Mutations in a minibinder against a Bacteroides fragilis cupin domain-containing protein

Target sequence: MHNIIRELSEITAMPTVHGIGLKRVLLYSNETVSAITQIAVTQLRSGESVEMHIHKTMDEHYIFLEGEAIMFLNDEKHICKNGTYILVCSGTEHSLEALTDIKFITIGVAY

Starting binder: GIEEEFEEILEELREYDDEELLEWWEEEGKEFILRLFRELKNSPARYEKVDQLIDVFKERVSERNYRRFVIELYGIIQ

Here is the predicted structure of the unmutated complex.
């Protein structure tokens, strides 16, 4: 394995697999021996949303950088803003709705 | 449709051994899952299918190969 240094501004944003939003991947799963599935920065436009879903064997870390959003964790509503951190444990139903244009970091860790 | 195609593939995979499953994953499986996600956009069924695939691998591949597979799978659908 090698040390990796990347500048976010130099990474091309690509459509997400969810069909909405743009993602810049900082670390792919095949670039590390750890259980990290991905480290990425995602942007959603106001009004865009990610539908309710569950990951059976992955925890997701969200770090919100810009804007405001609502995240549902099971049936609980949570406001996300600059500096909000959320750990979505595996088995938790979750969805995300952008109230403004938003930017956030995701880190996936499989087990 | 894609769901019927997935079910047919899943039944075939249940007959595969460790090496055959890993070969399928590298050669065909990743692209199939990406297509599944595009065609079932906005459907919880796509995550149910992912869970089914994880279970097939868990039962048939070594612990090390299973962990690598799960990490790669979530990496492409995250």

Every structure and binding outcome described here was predicted by computation, and none was measured.

The first variant combined P44A and R67M and was predicted to bind better than the starting binder. Position 44 in helix 3 made no lasting target contact with either side chain. In helix 4, R67 had also been unengaged, whereas M67 lay against target A110 and Y111, a plausible home for a flexible, nonpolar side chain. Binder S43 gained a hydrogen bond to the backbone of target M52, while binder R46 lost its bonds to target H18 and E51. The pair became the running best, with the credit unresolved between them.

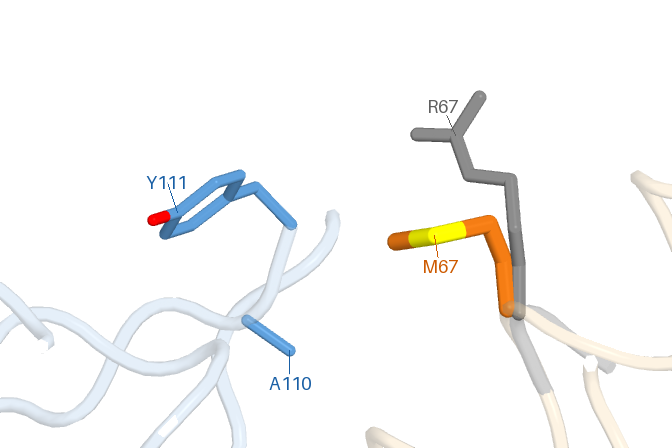
R67M beside target A110 and Y111, with the old side chain in gray, the new one in orange and target residues in blue. In every panel, a dashed line is a polar contact in that particular model; only those that persist from model to model count as bonds in the text.

I71K, in helix 4, was expected to enhance affinity. The isoleucine had rested against target S29, A35 and T37. Lysine kept S29 and A35 and added hydrogen bonds to the backbone of target S29, T32 and S34. Its amino group probably helped by reaching carbonyl oxygens that isoleucine could not bond with. K71 was carried forward.

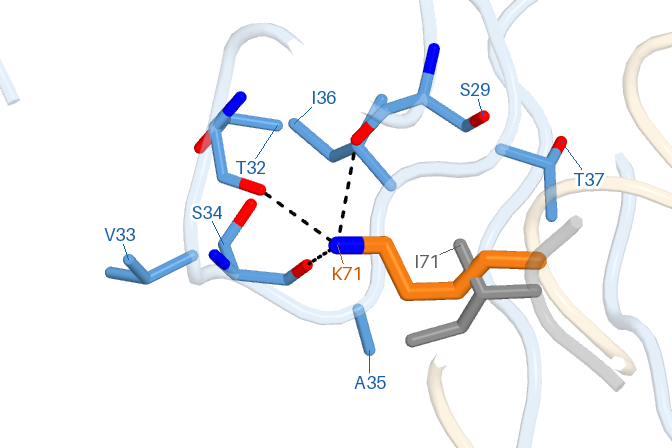
I71K near target S29, T32, S34, A35 and T37.

Together, S43P and Y74E were predicted to impair binding. P43 stayed against target E51 but lacked the serine's bond to the M52 backbone. In helix 4, Y74 had nestled among target T37, H55, T57 and M58, hydrogen bonding to T57 and to the backbone of K56 and T57. Glutamate bonded to H55 and T57 but lost the backbone bonds, and probably filled the site less well than the ring. Either mutation could have contributed, and neither was kept.

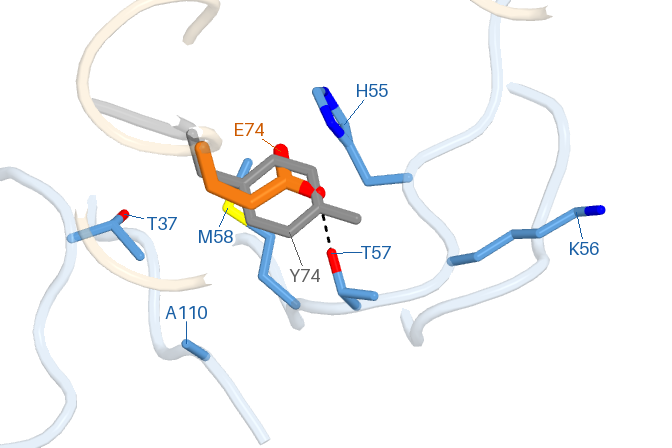
Y74E among target T37, H55, K56, T57 and M58.

S43I alone was predicted to be severely damaging. Binder S43 had touched target E51 and bonded to the M52 backbone, but the variant could not be placed reliably on the target, so there were no new contacts to compare. Isoleucine is bulkier and has no hydroxyl, though the cause of so large an effect remained unclear. The running best kept its serine.

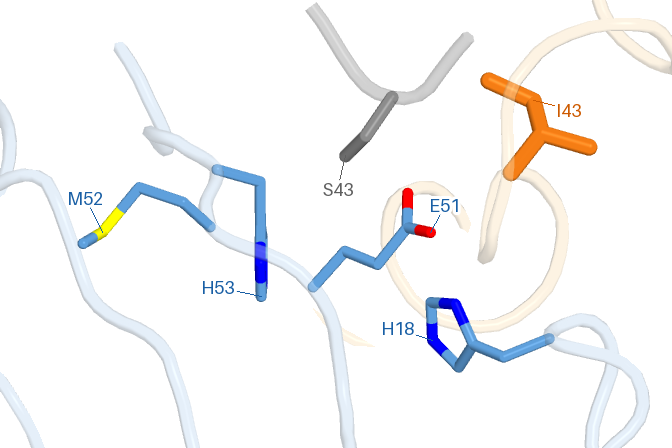
S43I laid onto the earlier design's pose, near target H18, E51, M52 and H53.

The variant with M67L and Q78F was predicted to bind worse. Leucine preserved the methionine's contacts with target A110 and Y111. At the binder's C terminus, phenylalanine spread over more surface, reaching target T106, I107 and G108, but gave up the glutamine's hydrogen bonds to target T37 and E60. Covering an acidic group without a polar partner may have outweighed the extra packing, although M67L could not be excluded as a cause. Both were dropped.

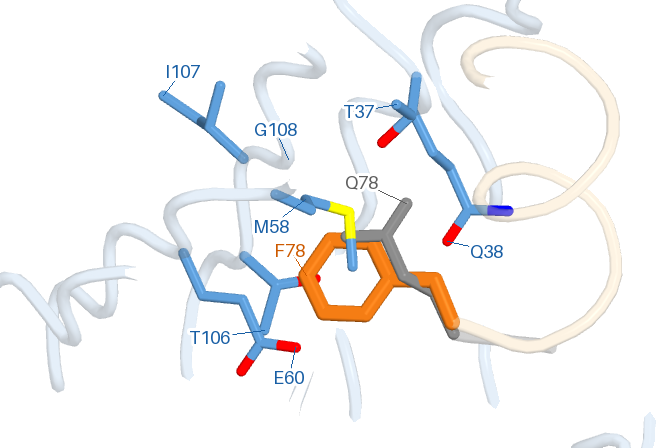
Q78F near target T37, Q38, M58, E60 and T106 to G108.

I54A with E72L was expected to reduce affinity sharply. I54 in helix 3 had only grazed target T57, and alanine lost that contact. In helix 4, leucine traded the faint contact of E72 with target S29 for packing against N30. Further away, binder S43 and Y74 lost their hydrogen bonds to the target backbone. Shrinking I54 may have removed support for the binder's helices, but the pair did not isolate this. The running best stood.

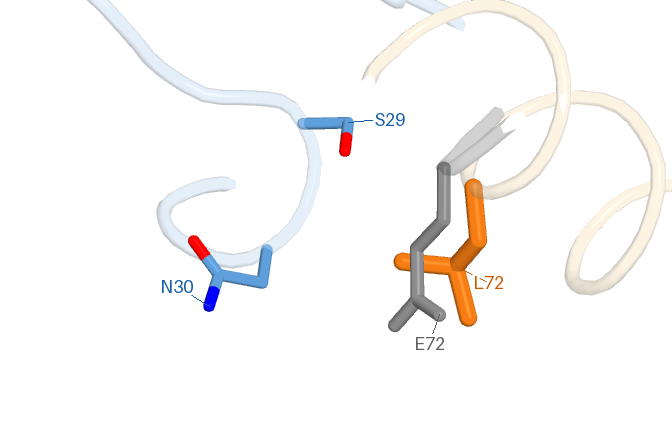
E72L beside target S29 and N30.

S43A and K71V were predicted to be tolerated, with essentially no change. Alanine stayed against target E51 and valine against target S29 and A35, but the hydrogen bonds from both positions disappeared. Binder F37 picked up target H18, while binder M67 lost target A110. The contacts did not explain the even result, which suggested that the bonds from S43 and K71 were not indispensable. The variant was not adopted.

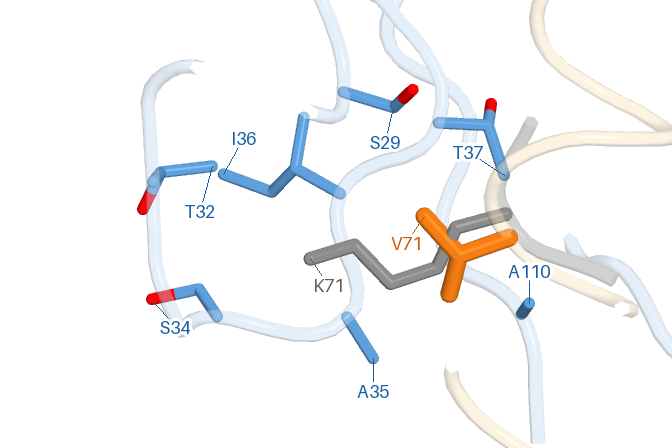
K71V near target S29, T32, S34 and A35.

Next came L22M, I76L and I77T, a combination predicted to improve binding. Position 22 in helix 2 stayed off the interface, and position 76 in helix 4 only brushed target V17 before and after. I77 had made a backbone hydrogen bond to target H18, whereas T77 lay loosely by V17 and H18. Binder Y47 gained packing against target H18, and binder S43 lost its bond to target M52. These small shifts gave no clear reason for the gain. All three mutations entered the running best.

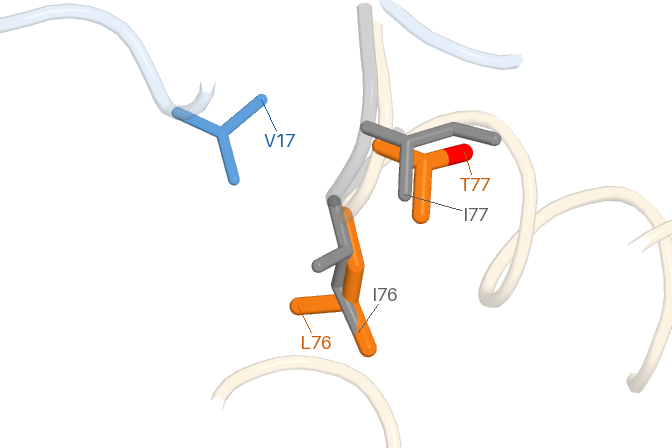
I77T and I76L near target V17.

F37Y paired with L76I was predicted to bind far worse. The helix 2 ring met target V17 with or without the hydroxyl, and position 76 remained at the fringe of the same residue, so the contacts left the drop unexplained. Isoleucine had already served at 76 in earlier designs, which cast some suspicion on the added polar group of tyrosine without establishing it as the cause. Neither change was retained.

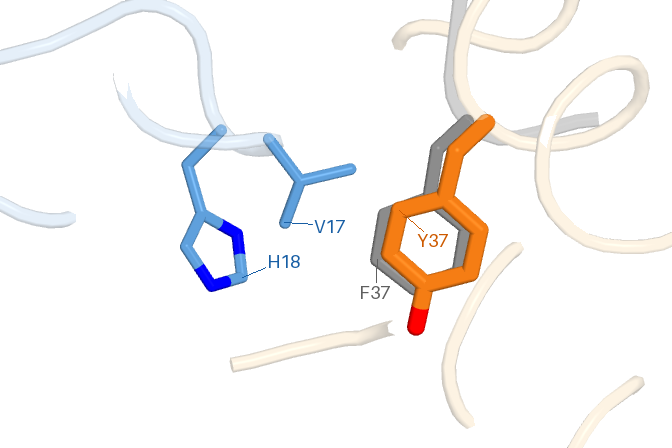
F37Y beside target V17 and H18.

A variant carrying D51E, K71I and Y74E was expected to reduce affinity greatly. In helix 3, E51 of the binder lay against target K56 as D51 had, but the neighboring salt bridge from binder D55 to that lysine was lost. I71 regained target T37 and gave up the lysine's backbone bonds. E74 again bonded to target H55 and T57 in place of the tyrosine's bonds to the K56 and T57 backbone. Polar anchoring thus appeared to weaken at several places at once, and the variant was set aside.

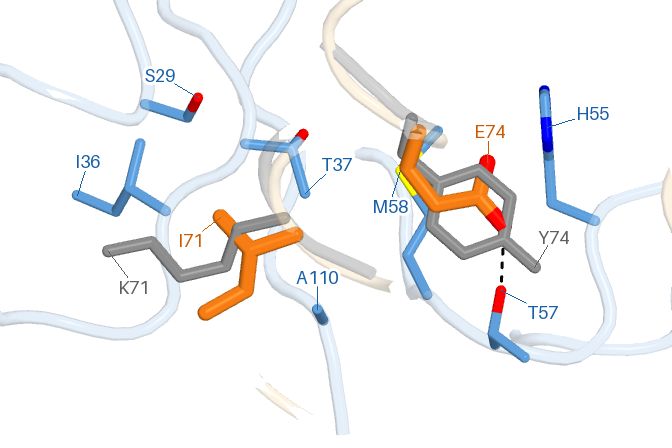
K71I and Y74E near target S29, T37, H55, T57 and M58.

Binding was predicted to be impaired by K71E with E72H. Of the lysine's contacts, glutamate kept only target A35, and a carboxylate cannot donate hydrogen bonds to backbone carbonyls. Since valine had been tolerated here in another pair, a negative charge facing those oxygens may have mattered more than the missing bonds. H72, like E72, scarcely reached target S29. The running best was unchanged.

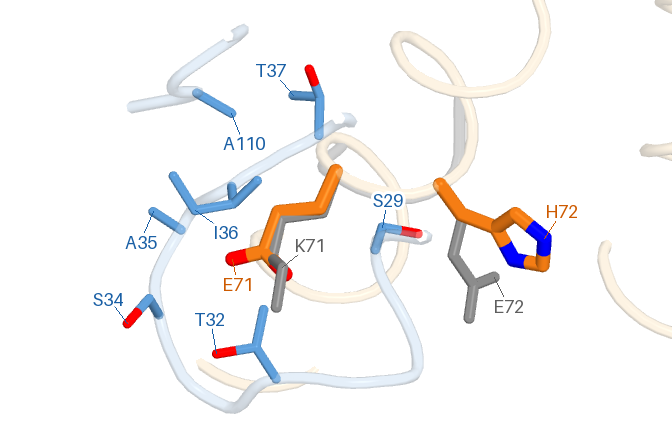
K71E and E72H near target S29, T32, S34 and A35.

G75A, a single mutation in helix 4, was predicted to be damaging. The glycine backbone had hydrogen bonded to target Q38, while alanine made only glancing contact with target S29, T37 and Q38. Binder S43 and Y66 gained contacts, but binder F37 lost target V17, M67 lost target A110, and Y74 lost its bond to the target K56 backbone. Even a methyl group seemed enough to disturb the close approach of this helix. Glycine stayed.

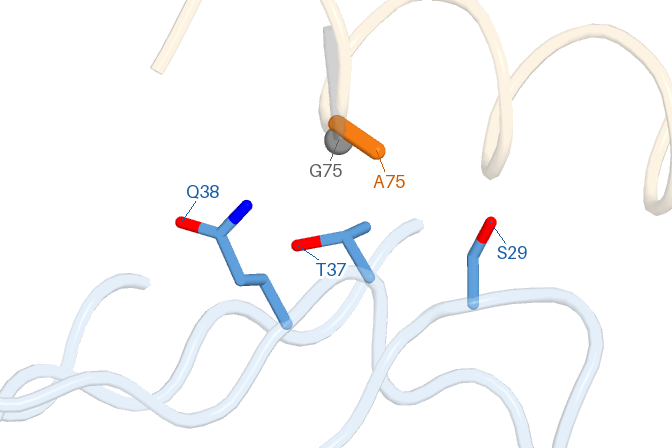
G75A facing target S29, T37 and Q38.

S43I combined with E72H was predicted to be advantageous. By now S43 only skimmed target E51, M52 and H53, whereas I43 settled against the rings of target H18 and H53. H72 remained marginal to target S29. Binder F37, Y66 and Q78 gained packing with target H18, Y111 and Q38, respectively. S43I alone had been predicted to be severely damaging earlier, so its effect apparently depended on context, whether H72 or the intervening changes at 22, 76 and 77. This variant became the running best.

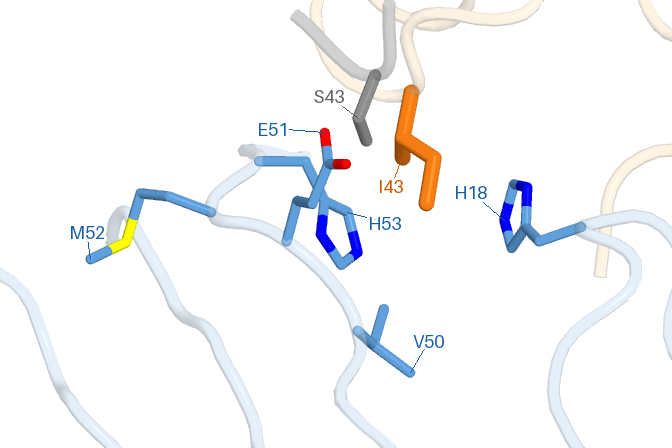
S43I near target H18, V50, E51, M52 and H53.

With R46V, Y66F and K71R, the binder was predicted to bind much worse. Valine in helix 3 lost the hydrogen bond that R46 had by then regained with target H18, and binder Y47 also slipped off H18. In helix 4, Y66 had both packed against target Y111 and bonded to its backbone, but phenylalanine, lacking the hydroxyl, hardly reached it. R71 preserved the lysine's backbone bonds, making the losses at 46 and 66 the likelier causes. None was carried forward.

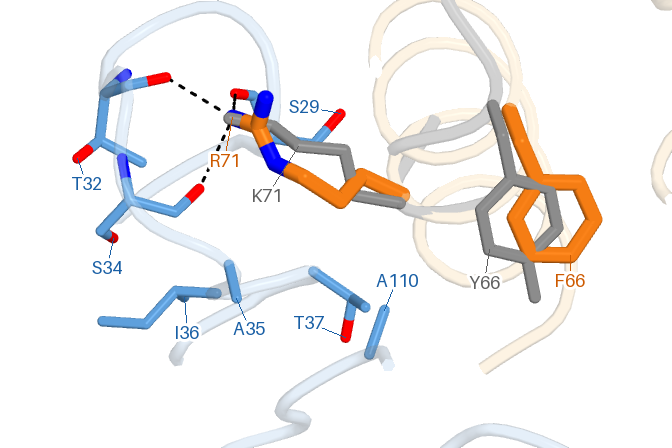
K71R and Y66F, with target S29, T32, S34, A35 and A110 drawn.

L76M was expected to leave affinity about the same. Leucine and methionine both made only slight contact with target V17, consistent with a peripheral position that accepted either flexible, nonpolar side chain. The running best kept leucine.

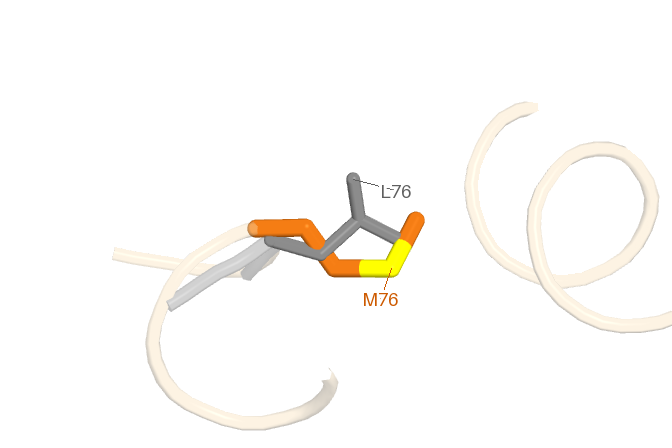
L76M, with no target residue close enough to be drawn.

K71I, H72E and T77I together were predicted to impair binding severely. No trustworthy complex emerged, so new contacts could not be read. Isoleucine could not have made the bonds from K71 to the target S29, T32 and S34 backbone, while H72 and T77 had had little contact to lose. Each mutation restored a starting residue, suggesting again that a side chain's value depended on the rest of the binder. The variant was discarded.

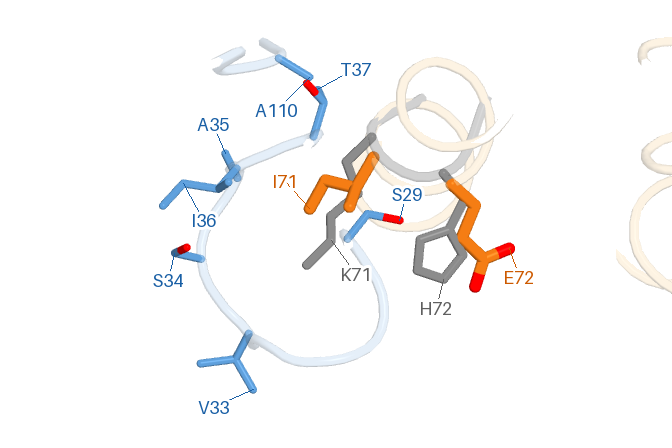
K71I and H72E laid onto the earlier design's pose, near target S29, S34, A35 and T37.

The combination of F37Y, Y74K and L76H was predicted to be highly damaging. Its position on the target was too uncertain to interpret. F37 had lain against target V17 and H18, L76 close to V17, and Y74 in the site around target H55 to M58. Replacing that well-seated ring with a charged chain was a plausible cause, but the other two mutations also made nonpolar positions more polar. The running best was retained.

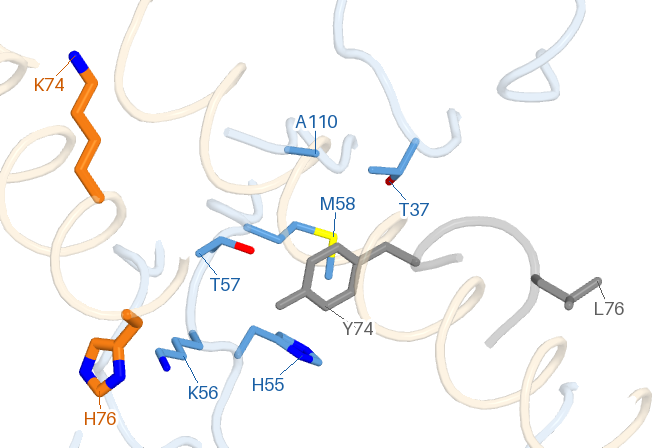
Y74K and L76H laid onto the earlier design's pose, near target T37, H55, K56, T57 and M58.

The best design overall carried L22M, S43I, P44A, R67M, I71K, E72H, I76L and I77T. It was predicted to bind far better than the starting binder, with a confidently modelled interface.

Final binder: GIEEEFEEILEELREYDDEELMEWWEEEGKEFILRLFRELKNIAARYEKVDQLIDVFKERVSERNYMRFVKHLYGLTQ

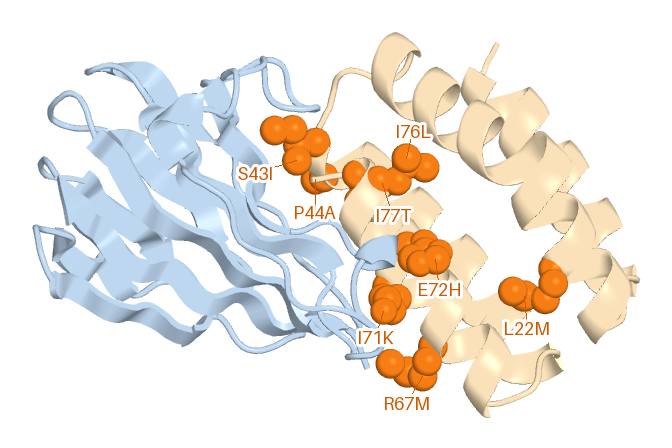
The final complex, with the target in pale blue, the binder in pale orange and side chains that differ from the start as orange spheres.

Against this target, the predictions favored a close-fitting helix 4 that combined packing with hydrogen bonds to the target backbone. Tyrosine at binder position 74 sat among target T37, H55, T57 and M58, and lysine at 71 reached the backbone of target S29, T32 and S34. Glycine at 75 appeared to allow the close fit. Y66, M67 and V70 covered target A110 and Y111, and the polar Q78 bonded to target T37 and E60. From helices 2 and 3, F37, I43 and Y47 supplied nonpolar and aromatic surface across target V17, H18, H53 and H55, although I43 was favored only in the later setting. Binder R46 bonded to target H18, and the acidic D51 and D55 met target K56.

The predictions argued most directly against alanine at 75 and against returning to isoleucine at 71. With less certainty, because these changes came alongside others, they disfavored a charged residue at 74, an acid at 71, phenylalanine at 66 or 78, tyrosine at 37, and smaller side chains at 46 or 54.